The target is the glycoside hydrolase GH146 substrate-binding domain-containing protein from Planctomycetota, and the binder is a nanobody; both chains are numbered sequentially.

Target sequence: MTLEQWQTREKQLAEEIAREKELKARTVDEVHIGREQNERDHNLKGENTASGDFGNRRWRHADNGGWFAFDLKVLPDQPQELLVTYWGSDGGNRVFDILIDGVKLTTQRLQNNKPEVFYDQSYPLPEDMTKGKSKVTVRFQAQTRDATAGGIFGLRILKAAGK
Starting binder sequence: QVQLQESGGGLVQAGGSLRLSCAASGRISSSGTTGWFRQAPGKEREFVAAIDYSGSKTKYVDSVKGRFTISRDNSKNTVYLEMNSLKPEDTAVYYCGATGSPYGLPPRPSEYEYWGQGTQVTVSS

A model of the two together, with the target as the first chain:
Amino acid sequence: MTLEQWQTREKQLAEEIAREKELKARTVDEVHIGREQNERDHNLKGENTASGDFGNRRWRHADNGGWFAFDLKVLPDQPQELLVTYWGSDGGNRVFDILIDGVKLTTQRLQNNKPEVFYDQSYPLPEDMTKGKSKVTVRFQAQTRDATAGGIFGLRILKAAGK
Amino acid sequence: QVQLQESGGGLVQAGGSLRLSCAASGRISSSGTTGWFRQAPGKEREFVAAIDYSGSKTKYVDSVKGRFTISRDNSKNTVYLEMNSLKPEDTAVYYCGATGSPYGLPPRPSEYEYWGQGTQVTVSS
């Protein structure tokens, strides 16, 4: 390992530590995807859903027009966002709606969005979706009978950045 | 982007053998699966076999187990389907498909986003 390679690795590691520390501080709730007890503690429900391993992480998806959902803690009185982790080379017919308490937040398509890396996607939660609540149900719903919801590798509720 | 090209199809008598190739151009995802599918006239495209990027995991439809072997050579970006003991029921257009999706070896065509144009395999009785 050259000096330049070592210095680059050290900088990258420091950035990763800082990012995880910041995310941890902002986390209101987190589902440990594919960890059976944690998923049960978040009231996992679904149809045609499965979990498995990839890249030292666990995933969940629902094929054949299926869906899966979790209950997550929210705070009733401040801006928040949903953070979902995806595999960047994911594809196929993966178009799904993300719903909060049955109301559509957005539609997500996975189509080689960030080749060969895991990435986080942030979705601001409209305040009317969390105001006065301590919990929401987050559902990933395949858009058509031939579509797949997910895979997801991480799921968090975060306080909005800079708060 | 990945582009796929099948080759190796043709006409063969029952009991014969063929080797299909699926050559990829462009970057192949290390998370990905390559699969072979086939479509007979008037029927839906059906799963035949799949292989992961490392070549260590494979899957076959029951009707071809013991007769067909899927393999890959990553130095050539090519996946092979060796077909032995061919039967008239194996007659179809054979397609290779590829996905960057890391969810095992999916058997459904909708899981694959890249496809070749197909190669005809005809097995005479």
């Amino acid at each position: 390992m050259t000096l330049e390679q070592w210095q680059t690795r050290e900088k990258q590691l420091a950035e990763e530590i800082a990012r995880e520390k910041e995310l941890k501080a902002r986390t209101v709730d987190e589902v440990h995807i594919g960890r059976e007890q944690n998923e049960r503690d978040h009231n996992l429900k679904g149809e045609n859903t499965a979990s498995g391993d990839f890249g030292n992480r666990r995933w969940r998806h629902a094929d054949n027009g299926g869906w899966f959902a979790f209950d997550l803690k929210v705070l009733p009185d401040q801006p928040q966002e949903l953070l979902v982790t995806y595999w960047g080379s994911d594809g196929g017919n993966r178009v799904f709606d993300i719903l909060i308490d049955g109301v559509k937040l957005t539609t997500q398509r996975l189509q080689n969005n960030k080749p060969e890396v895991f990435y986080d996607q942030s979705y601001p939660l409209p305040e009317d979706m969390t105001k006065g609540k301590s919990k929401v149900t987050v559902r990933f719903q395949a858009q058509t009978r031939d579509a797949t919801a997910g895979g997801i590798f991480g799921l968090r509720i975060l306080k909005a950045a800079g708060k | 982007q990945v582009q796929l090209q099948e080759s190796g199809g043709g006409l063969v008598q029952a009991g014969g053998s063929l080797r299909l190739s699926c050559a990829a151009s462009g970057r192949i995802s290390s998370s990905g699966t390559t699969g072979w599918f086939r479509q007979a006239p008037g029927k839906e495209r059906e799963f035949v076999a799949a292989i992961d990027y490392s070549g260590s995991k494979t899957k076959y439809v029951d009707s071809v187990k013991g007769r067909f072997t899927i393999s890959r050579d990553n130095s050539k970006n090519t996946v092979y389907l060796e077909m032995n003991s061919l039967k008239p029921e194996d007659t179809a257009v054979y397609y290779c498909g590829a996905t960057g999706s890391p969810y095992g070896l999916p058997p459904r065509p909708s899981e694959y986003e890249y496809w070749g144009q197909g190669t005809q395999v005809t097995v005479s009785s």

All structures and binding effects described here are computed predictions, and none has been measured in a laboratory.

Round 1 combines two mutations in the binder's CDR3, T99I and P107V. In the parent, here the starting design, neither Thr99 nor Pro107 makes a steady contact with the target. The double variant is annotated as affinity-lowering by prediction, and the parent is retained. Ile99 and Val107 also make no steady contact, so the modelled differences lie elsewhere. Binder Tyr103 loses its hydrogen bond to the backbone of target Gly151, and binder Glu111 loses its salt bridge with target Arg94. Tyr53 in CDR2 gains packing on target Phe54. The lost polar contacts may outweigh that gain, although how two non-contacting residues cause the change is not clear.

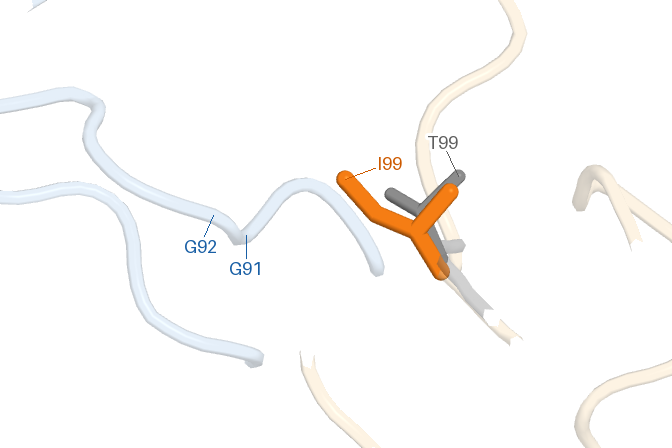
Close-up of T99I near target Gly91 and Gly92, with the old side chain in gray, the new one in orange and the target's residues in blue. Each close-up shows one of several predicted models, with close polar atoms joined by dashes; the text counts only contacts that most of the models share.

Round 2 pairs I28L in CDR1 with E113D in CDR3. Ile28 has no steady target contact. Glu113 packs against target Gly91 and Gly92, and its side chain hydrogen-bonds to the backbone of Gly92. Set against the parent, the I28L and E113D pair is predicted to be better, and it becomes the new parent. Leu28 still makes no steady contact. Asp113 keeps the hydrogen bond to the Gly92 backbone and packs on Gly91 alone, while Tyr103 loses its packing on target Phe153. The shorter acid preserves the charge and the key polar contact, which fits a tolerated change, but the contacts do not explain the gain.

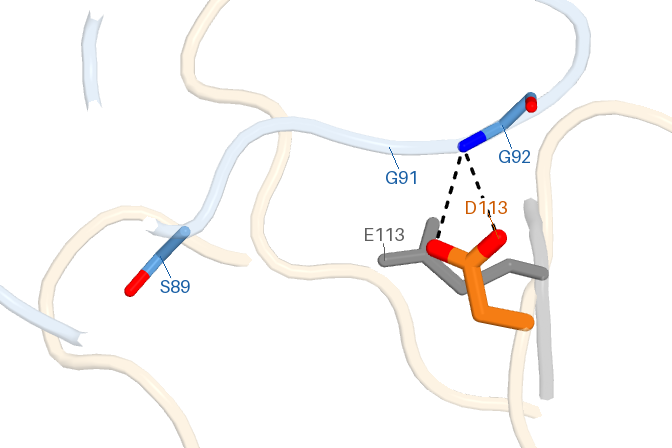
Close-up of E113D with target Ser89, Gly91 and Gly92.

Round 3 introduces S30T in CDR1 and P102N in CDR3. Ser30 hydrogen-bonds to target Glu116, and Pro102 packs against target Phe54 and Trp87. As a variant of the parent, the double mutant is predicted to be a far weaker binder of the target, so the parent stays. The model does not settle on a reliable placement for it, and the new contacts cannot be read. One plausible factor is that polar Asn102 is a poorer partner than proline for two aromatic residues, but S30T changes at the same time and the two effects are not separated.

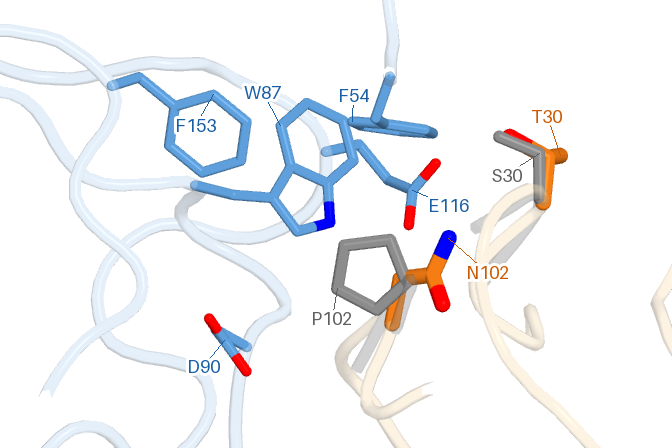
Close-up of P102N and S30T laid onto the earlier design's pose, with target Phe54, Trp87, Asp90, Glu116 and Phe153.

Round 4 places two acids in CDR1, R27E and S29E. In the parent, Arg27 has no steady target contact, whereas Ser29 hydrogen-bonds to target Glu116. The R27E and S29E variant is annotated as strongly affinity-lowering in the predictions, and it is not carried forward. Its binding pose is too uncertain for contacts to be assigned. A likely contributor is charge: the mutations add negative side chains to a loop that meets the negatively charged Glu116.

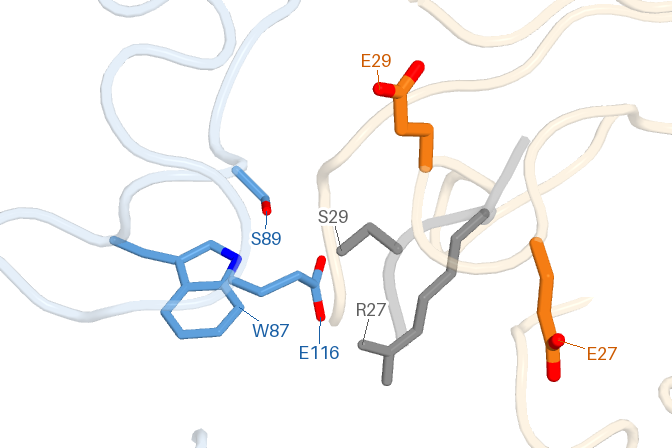
Close-up of S29E and R27E laid onto the earlier design's pose, with target Trp87, Ser89 and Glu116.

Round 5 changes two CDR3 positions through G100K and S110H. Gly100 uses its backbone to hydrogen-bond to target Trp87, and Ser110 shares a backbone-to-backbone hydrogen bond with target Asn93. Set against the parent, this pair is predicted to be far worse, and the parent is unchanged. No dependable pose emerges, so the fate of either hydrogen bond is unknown. Both replacements are much larger than the residues they displace, and crowding at these close backbone contacts is a reasonable inference.

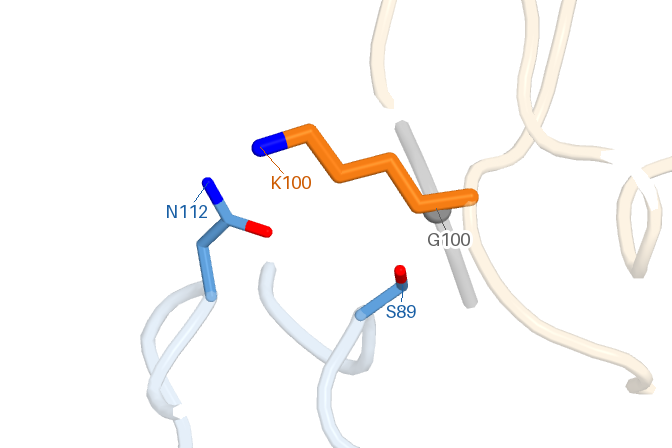
Close-up of G100K with target Ser89 and Asn112.

Round 6 tests T99E and Y103K, both in CDR3. Thr99 has no steady contact. Tyr103 packs among target Trp59, His61, Asp90, Arg94 and Gly151, with hydrogen bonds to Asp90 and to the backbone of Gly151. As a variant of the parent, the double mutant is predicted to be a far weaker binder of the target, and the parent is kept. The computed placement is again unreliable. Lys103 has no aromatic ring to pack beside Trp59 and His61, which probably matters, though T99E may contribute as well.

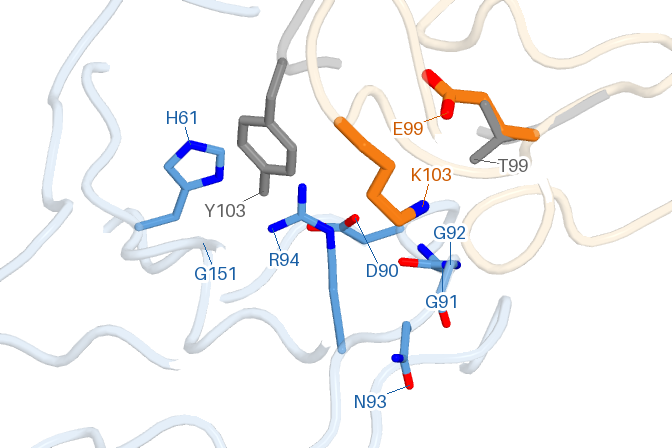
Close-up of Y103K and T99E laid onto the earlier design's pose, with target His61, Asp90, Gly91, Gly92, Asn93, Arg94 and Gly151.

Round 7 joins S56D in CDR2 to E111K in CDR3. Ser56 makes no steady contact, and Glu111 lies only at the edge of target Gly92, Asn93, Arg94 and Thr148. The S56D and E111K variant is annotated as affinity-enhancing by prediction, and it becomes the new parent. Asp56 remains without a steady contact. Lys111 forms a salt bridge with target Asp63 and hydrogen bonds to Thr148 and to the backbones of Gly92 and Asp146. In addition, binder Arg108 gains salt bridges with Asp63 and Asp146, and Tyr103 again packs on Phe153. Exchanging a negative side chain for a positive one beside two target acids is the likeliest reason, although S56D is not tested alone.

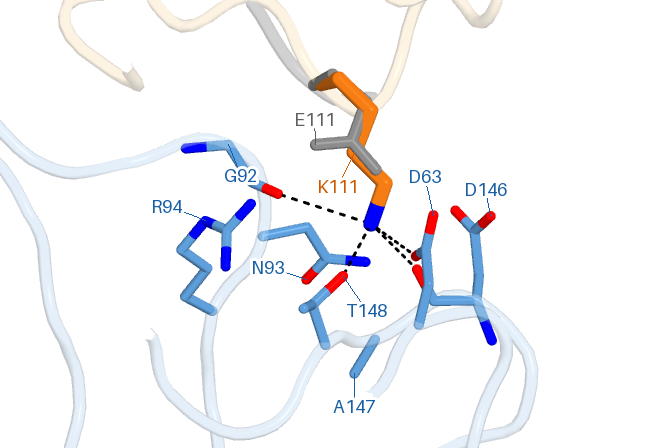
Close-up of E111K with target Asp63, Gly92, Asn93, Arg94, Asp146, Ala147 and Thr148.

Round 8 returns to CDR1 with S30K and S31G. Ser30 hydrogen-bonds to target Glu116 through both its backbone and its side chain. Ser31 packs on target Phe54 and Trp87 and hydrogen-bonds to Trp87. Set against the parent, the pair is predicted to be about equivalent, and the parent is not replaced. Lys30 keeps only the backbone hydrogen bond to Glu116, and Gly31 is left with marginal contact to Phe54. Binder Ser101 gains a hydrogen bond to target Arg94, which may offset part of the loss.

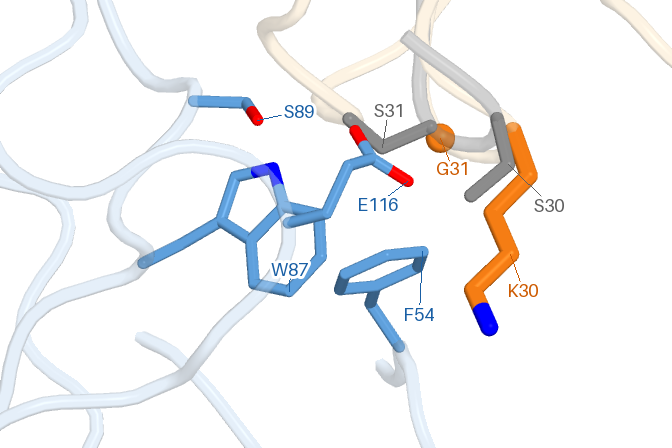
Close-up of S31G and S30K with target Phe54, Trp87, Ser89 and Glu116.

Round 9 alters CDR3 with S101N and Y103W. Ser101 hydrogen-bonds to target Asp90 and to the backbone of Gly91. Tyr103 packs on Trp59, His61, Asp90, Arg94, Gly151 and Phe153 and hydrogen-bonds to Asp90. As a variant of the parent, the double mutant is predicted to be a far weaker binder of the target, and the parent stands. The binder is modelled in a different pose, with Asn101 only grazing Gly92 and Asn93 and Trp103 only grazing Asp63. Trp103 is aromatic but larger than tyrosine, and may not fit the same site; the contribution of S101N cannot be separated from it.

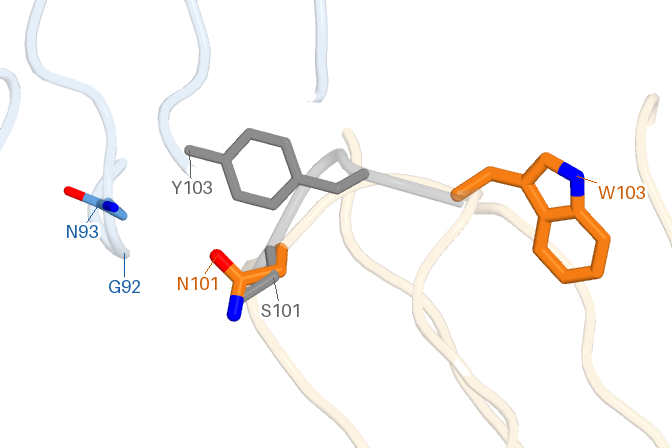
Close-up of Y103W and S101N with the old binder laid onto the new pose, showing target Gly92 and Asn93.

Round 10 brings G100E and D113Y into CDR3. Gly100 lies at the margin of target Trp87, Ser89 and Asp90. Asp113 packs on Gly91 and hydrogen-bonds to the backbone of Gly92. The G100E and D113Y variant is annotated as strongly affinity-lowering in the predictions, so the parent remains. The pose shifts. Glu100 packs on Ser89, and Tyr113 packs on Gly91 and Gly92 with a hydrogen bond to the Gly91 backbone. These local contacts do not compensate for the loss of both Arg108 salt bridges, to Asp63 and Asp146, and of the Ser101 hydrogen bond to the Gly91 backbone. The new negative charge near Asp90 may help to displace the loop.

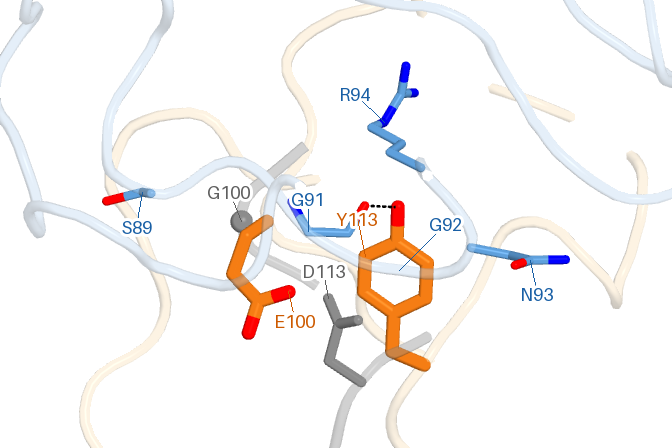
Close-up of D113Y and G100E with target Ser89, Gly91, Gly92, Asn93 and Arg94.

Round 11 couples R27E in CDR1 with Y103R in CDR3. Arg27 has no steady contact, while Tyr103 holds the packing and the Asp90 hydrogen bond described in round 9. Set against the parent, this pair is predicted to be far worse, and it is not carried forward. Glu27 still touches nothing steadily. Arg103 packs on Trp59 and His61 and forms a salt bridge with Asp90, but it also sits close to target Arg94. Repulsion between the two positive charges, together with the smaller packing surface, is the probable cause.

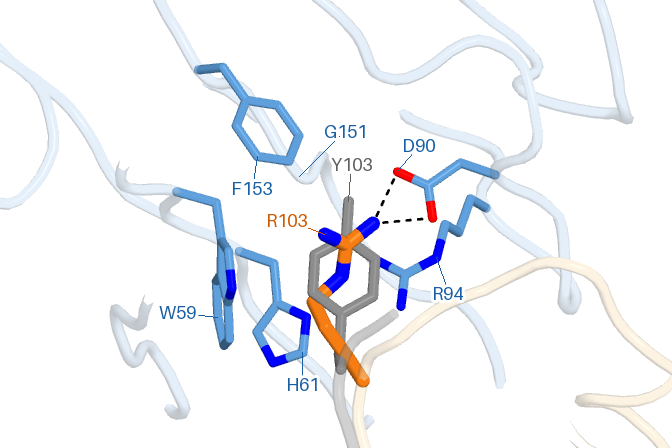
Close-up of Y103R with target Trp59, His61, Asp90, Arg94, Gly151 and Phe153.

Round 12 applies G100K and P102I to CDR3. Gly100 is again marginal to Trp87, Ser89 and Asp90, and Pro102 packs on target Phe54 and Trp87. As a variant of the parent, the double mutant is predicted to be a far weaker binder of the target, and the parent is retained. The modelled pose is different, and neither Lys100 nor Ile102 has a steady target contact. Ile102 is hydrophobic, so greasiness alone evidently does not preserve the proline's packing in this pair; the bulk and charge of Lys100 may also disturb the loop.

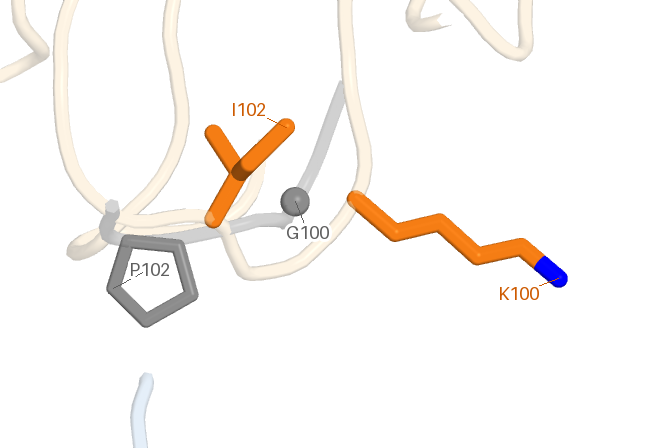
Close-up of P102I and G100K with the old binder laid onto the new pose, where no target residue is close enough to be drawn.

Round 13 makes the CDR3 mutations T99K and R108I. Thr99 has slight contact with target Gly91 and Gly92. Arg108 forms salt bridges with Asp63 and Asp146 and a hydrogen bond to Asn64. The T99K and R108I variant is annotated as strongly affinity-lowering by prediction, and the parent is unchanged. The model offers no trustworthy pose. Uncharged Ile108 cannot form salt bridges with the two acids, which is a likely part of the loss.

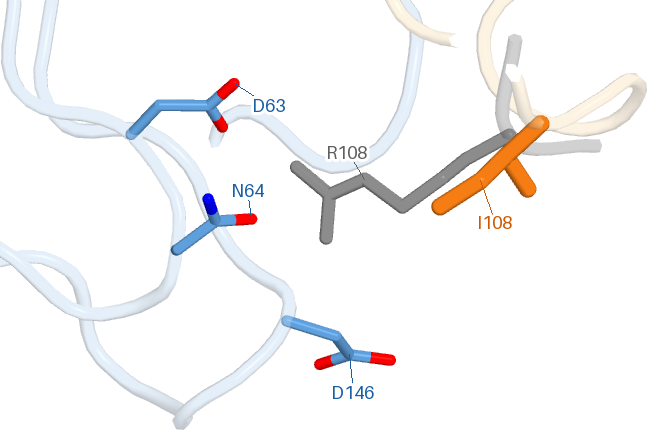
Close-up of R108I with target Asp63, Asn64 and Asp146.

Round 14 combines Y103F with R108P, also in CDR3. Tyr103 packs in its largely aromatic site and hydrogen-bonds to Asp90, and Arg108 makes the same polar contacts as in round 13. Set against the parent, the pair is predicted to be far worse, and the parent stays in place. The predicted placement is not dependable. Phe103 retains the ring but lacks the hydroxyl group, and Pro108 lacks the positive charge; either loss could contribute, and the round does not distinguish them.

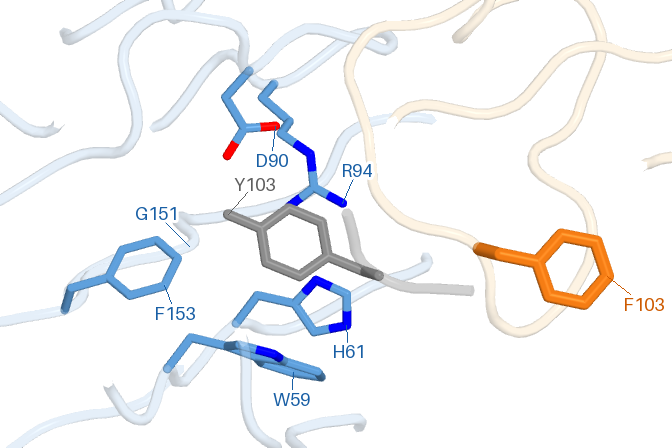
Close-up of Y103F laid onto the earlier design's pose, with target Trp59, His61, Asp90, Arg94, Gly151 and Phe153.

Round 15 consists of T33S in CDR1 and T99N in CDR3. Thr33 has no steady target contact, and Thr99 only brushes Gly91 and Gly92. As a variant of the parent, the double mutant is predicted to be a stronger binder of the target, and it becomes the new parent. Neither Ser33 nor Asn99 makes a steady contact, and Ser30 loses its backbone hydrogen bond to Glu116. The listed contacts therefore do not account for the improvement.

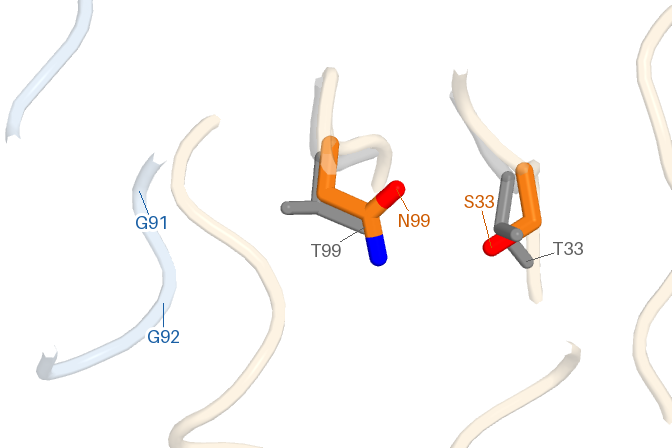
Close-up of T99N and T33S with target Gly91 and Gly92.

Round 16 examines G100S and P102H in CDR3. Gly100 hydrogen-bonds to target Trp87 through its backbone, and Pro102 packs on Phe54 and Trp87. The G100S and P102H variant is annotated as strongly affinity-lowering in the predictions, and the parent is kept. No credible pose is obtained. Even serine, a small residue, is bulkier than glycine, and His102 is more polar than proline; either change may disturb this tight contact.

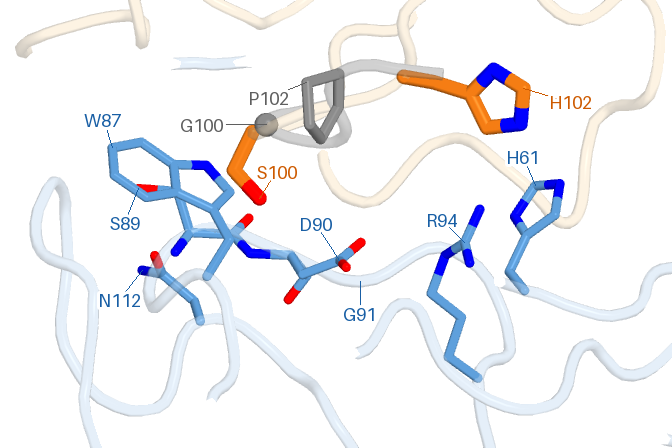
Close-up of P102H and G100S laid onto the earlier design's pose, with target His61, Trp87, Ser89, Asp90, Gly91, Arg94 and Asn112.

The overall best design is the parent established in round 15. It carries I28L, T33S, S56D, T99N, E111K and E113D, and is predicted to be a far stronger binder than the starting design.

Final binder sequence: QVQLQESGGGLVQAGGSLRLSCAASGRLSSSGSTGWFRQAPGKEREFVAAIDYSGDKTKYVDSVKGRFTISRDNSKNTVYLEMNSLKPEDTAVYYCGANGSPYGLPPRPSKYDYWGQGTQVTVSS

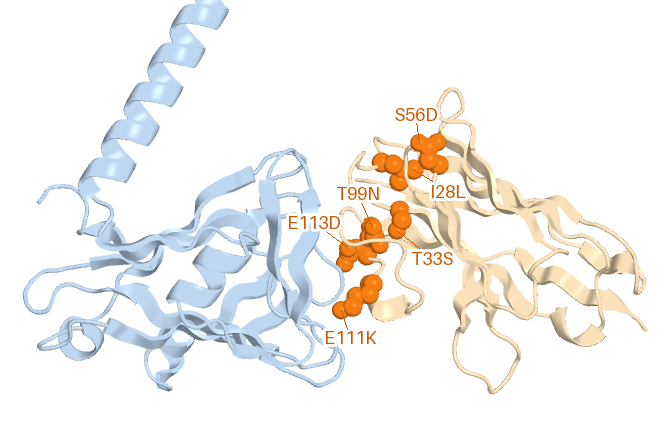
The whole final complex, with the target in pale blue, the binder in pale orange and the side chains that differ from the start as orange spheres.

Taken together, the predictions favor a binder that presents CDR3 to this target with its central residues largely intact. Position 103 favors tyrosine, which offers both an aromatic ring for Trp59 and His61 and a hydrogen bond to Asp90. Lysine, arginine, tryptophan and phenylalanine all appear there in strongly disfavored pairs. Position 102 favors proline against Phe54 and Trp87, and position 100 favors glycine beside Trp87; every replacement tried at either position belongs to a pair predicted to be far worse, so the individual costs remain uncertain.

Near Asp63 and Asp146, the predictions favor positive side chains: Arg108 and Lys111 both form salt bridges there. Removing the charge at 108 is disfavored in both pairs that do so. At position 113, a short acid that reaches the Gly92 backbone is favored over tyrosine, again with a partner mutation present. In CDR1, Ser29 suits Glu116 through a hydrogen bond, and added acids nearby are best avoided. Positions 30 and 31 appear more tolerant, since S30K with S31G is nearly neutral. The benefits associated with positions 28, 33, 56 and 99 come only from pairs and have no clear contact-based explanation, so they are weaker guides than the CDR3 pattern.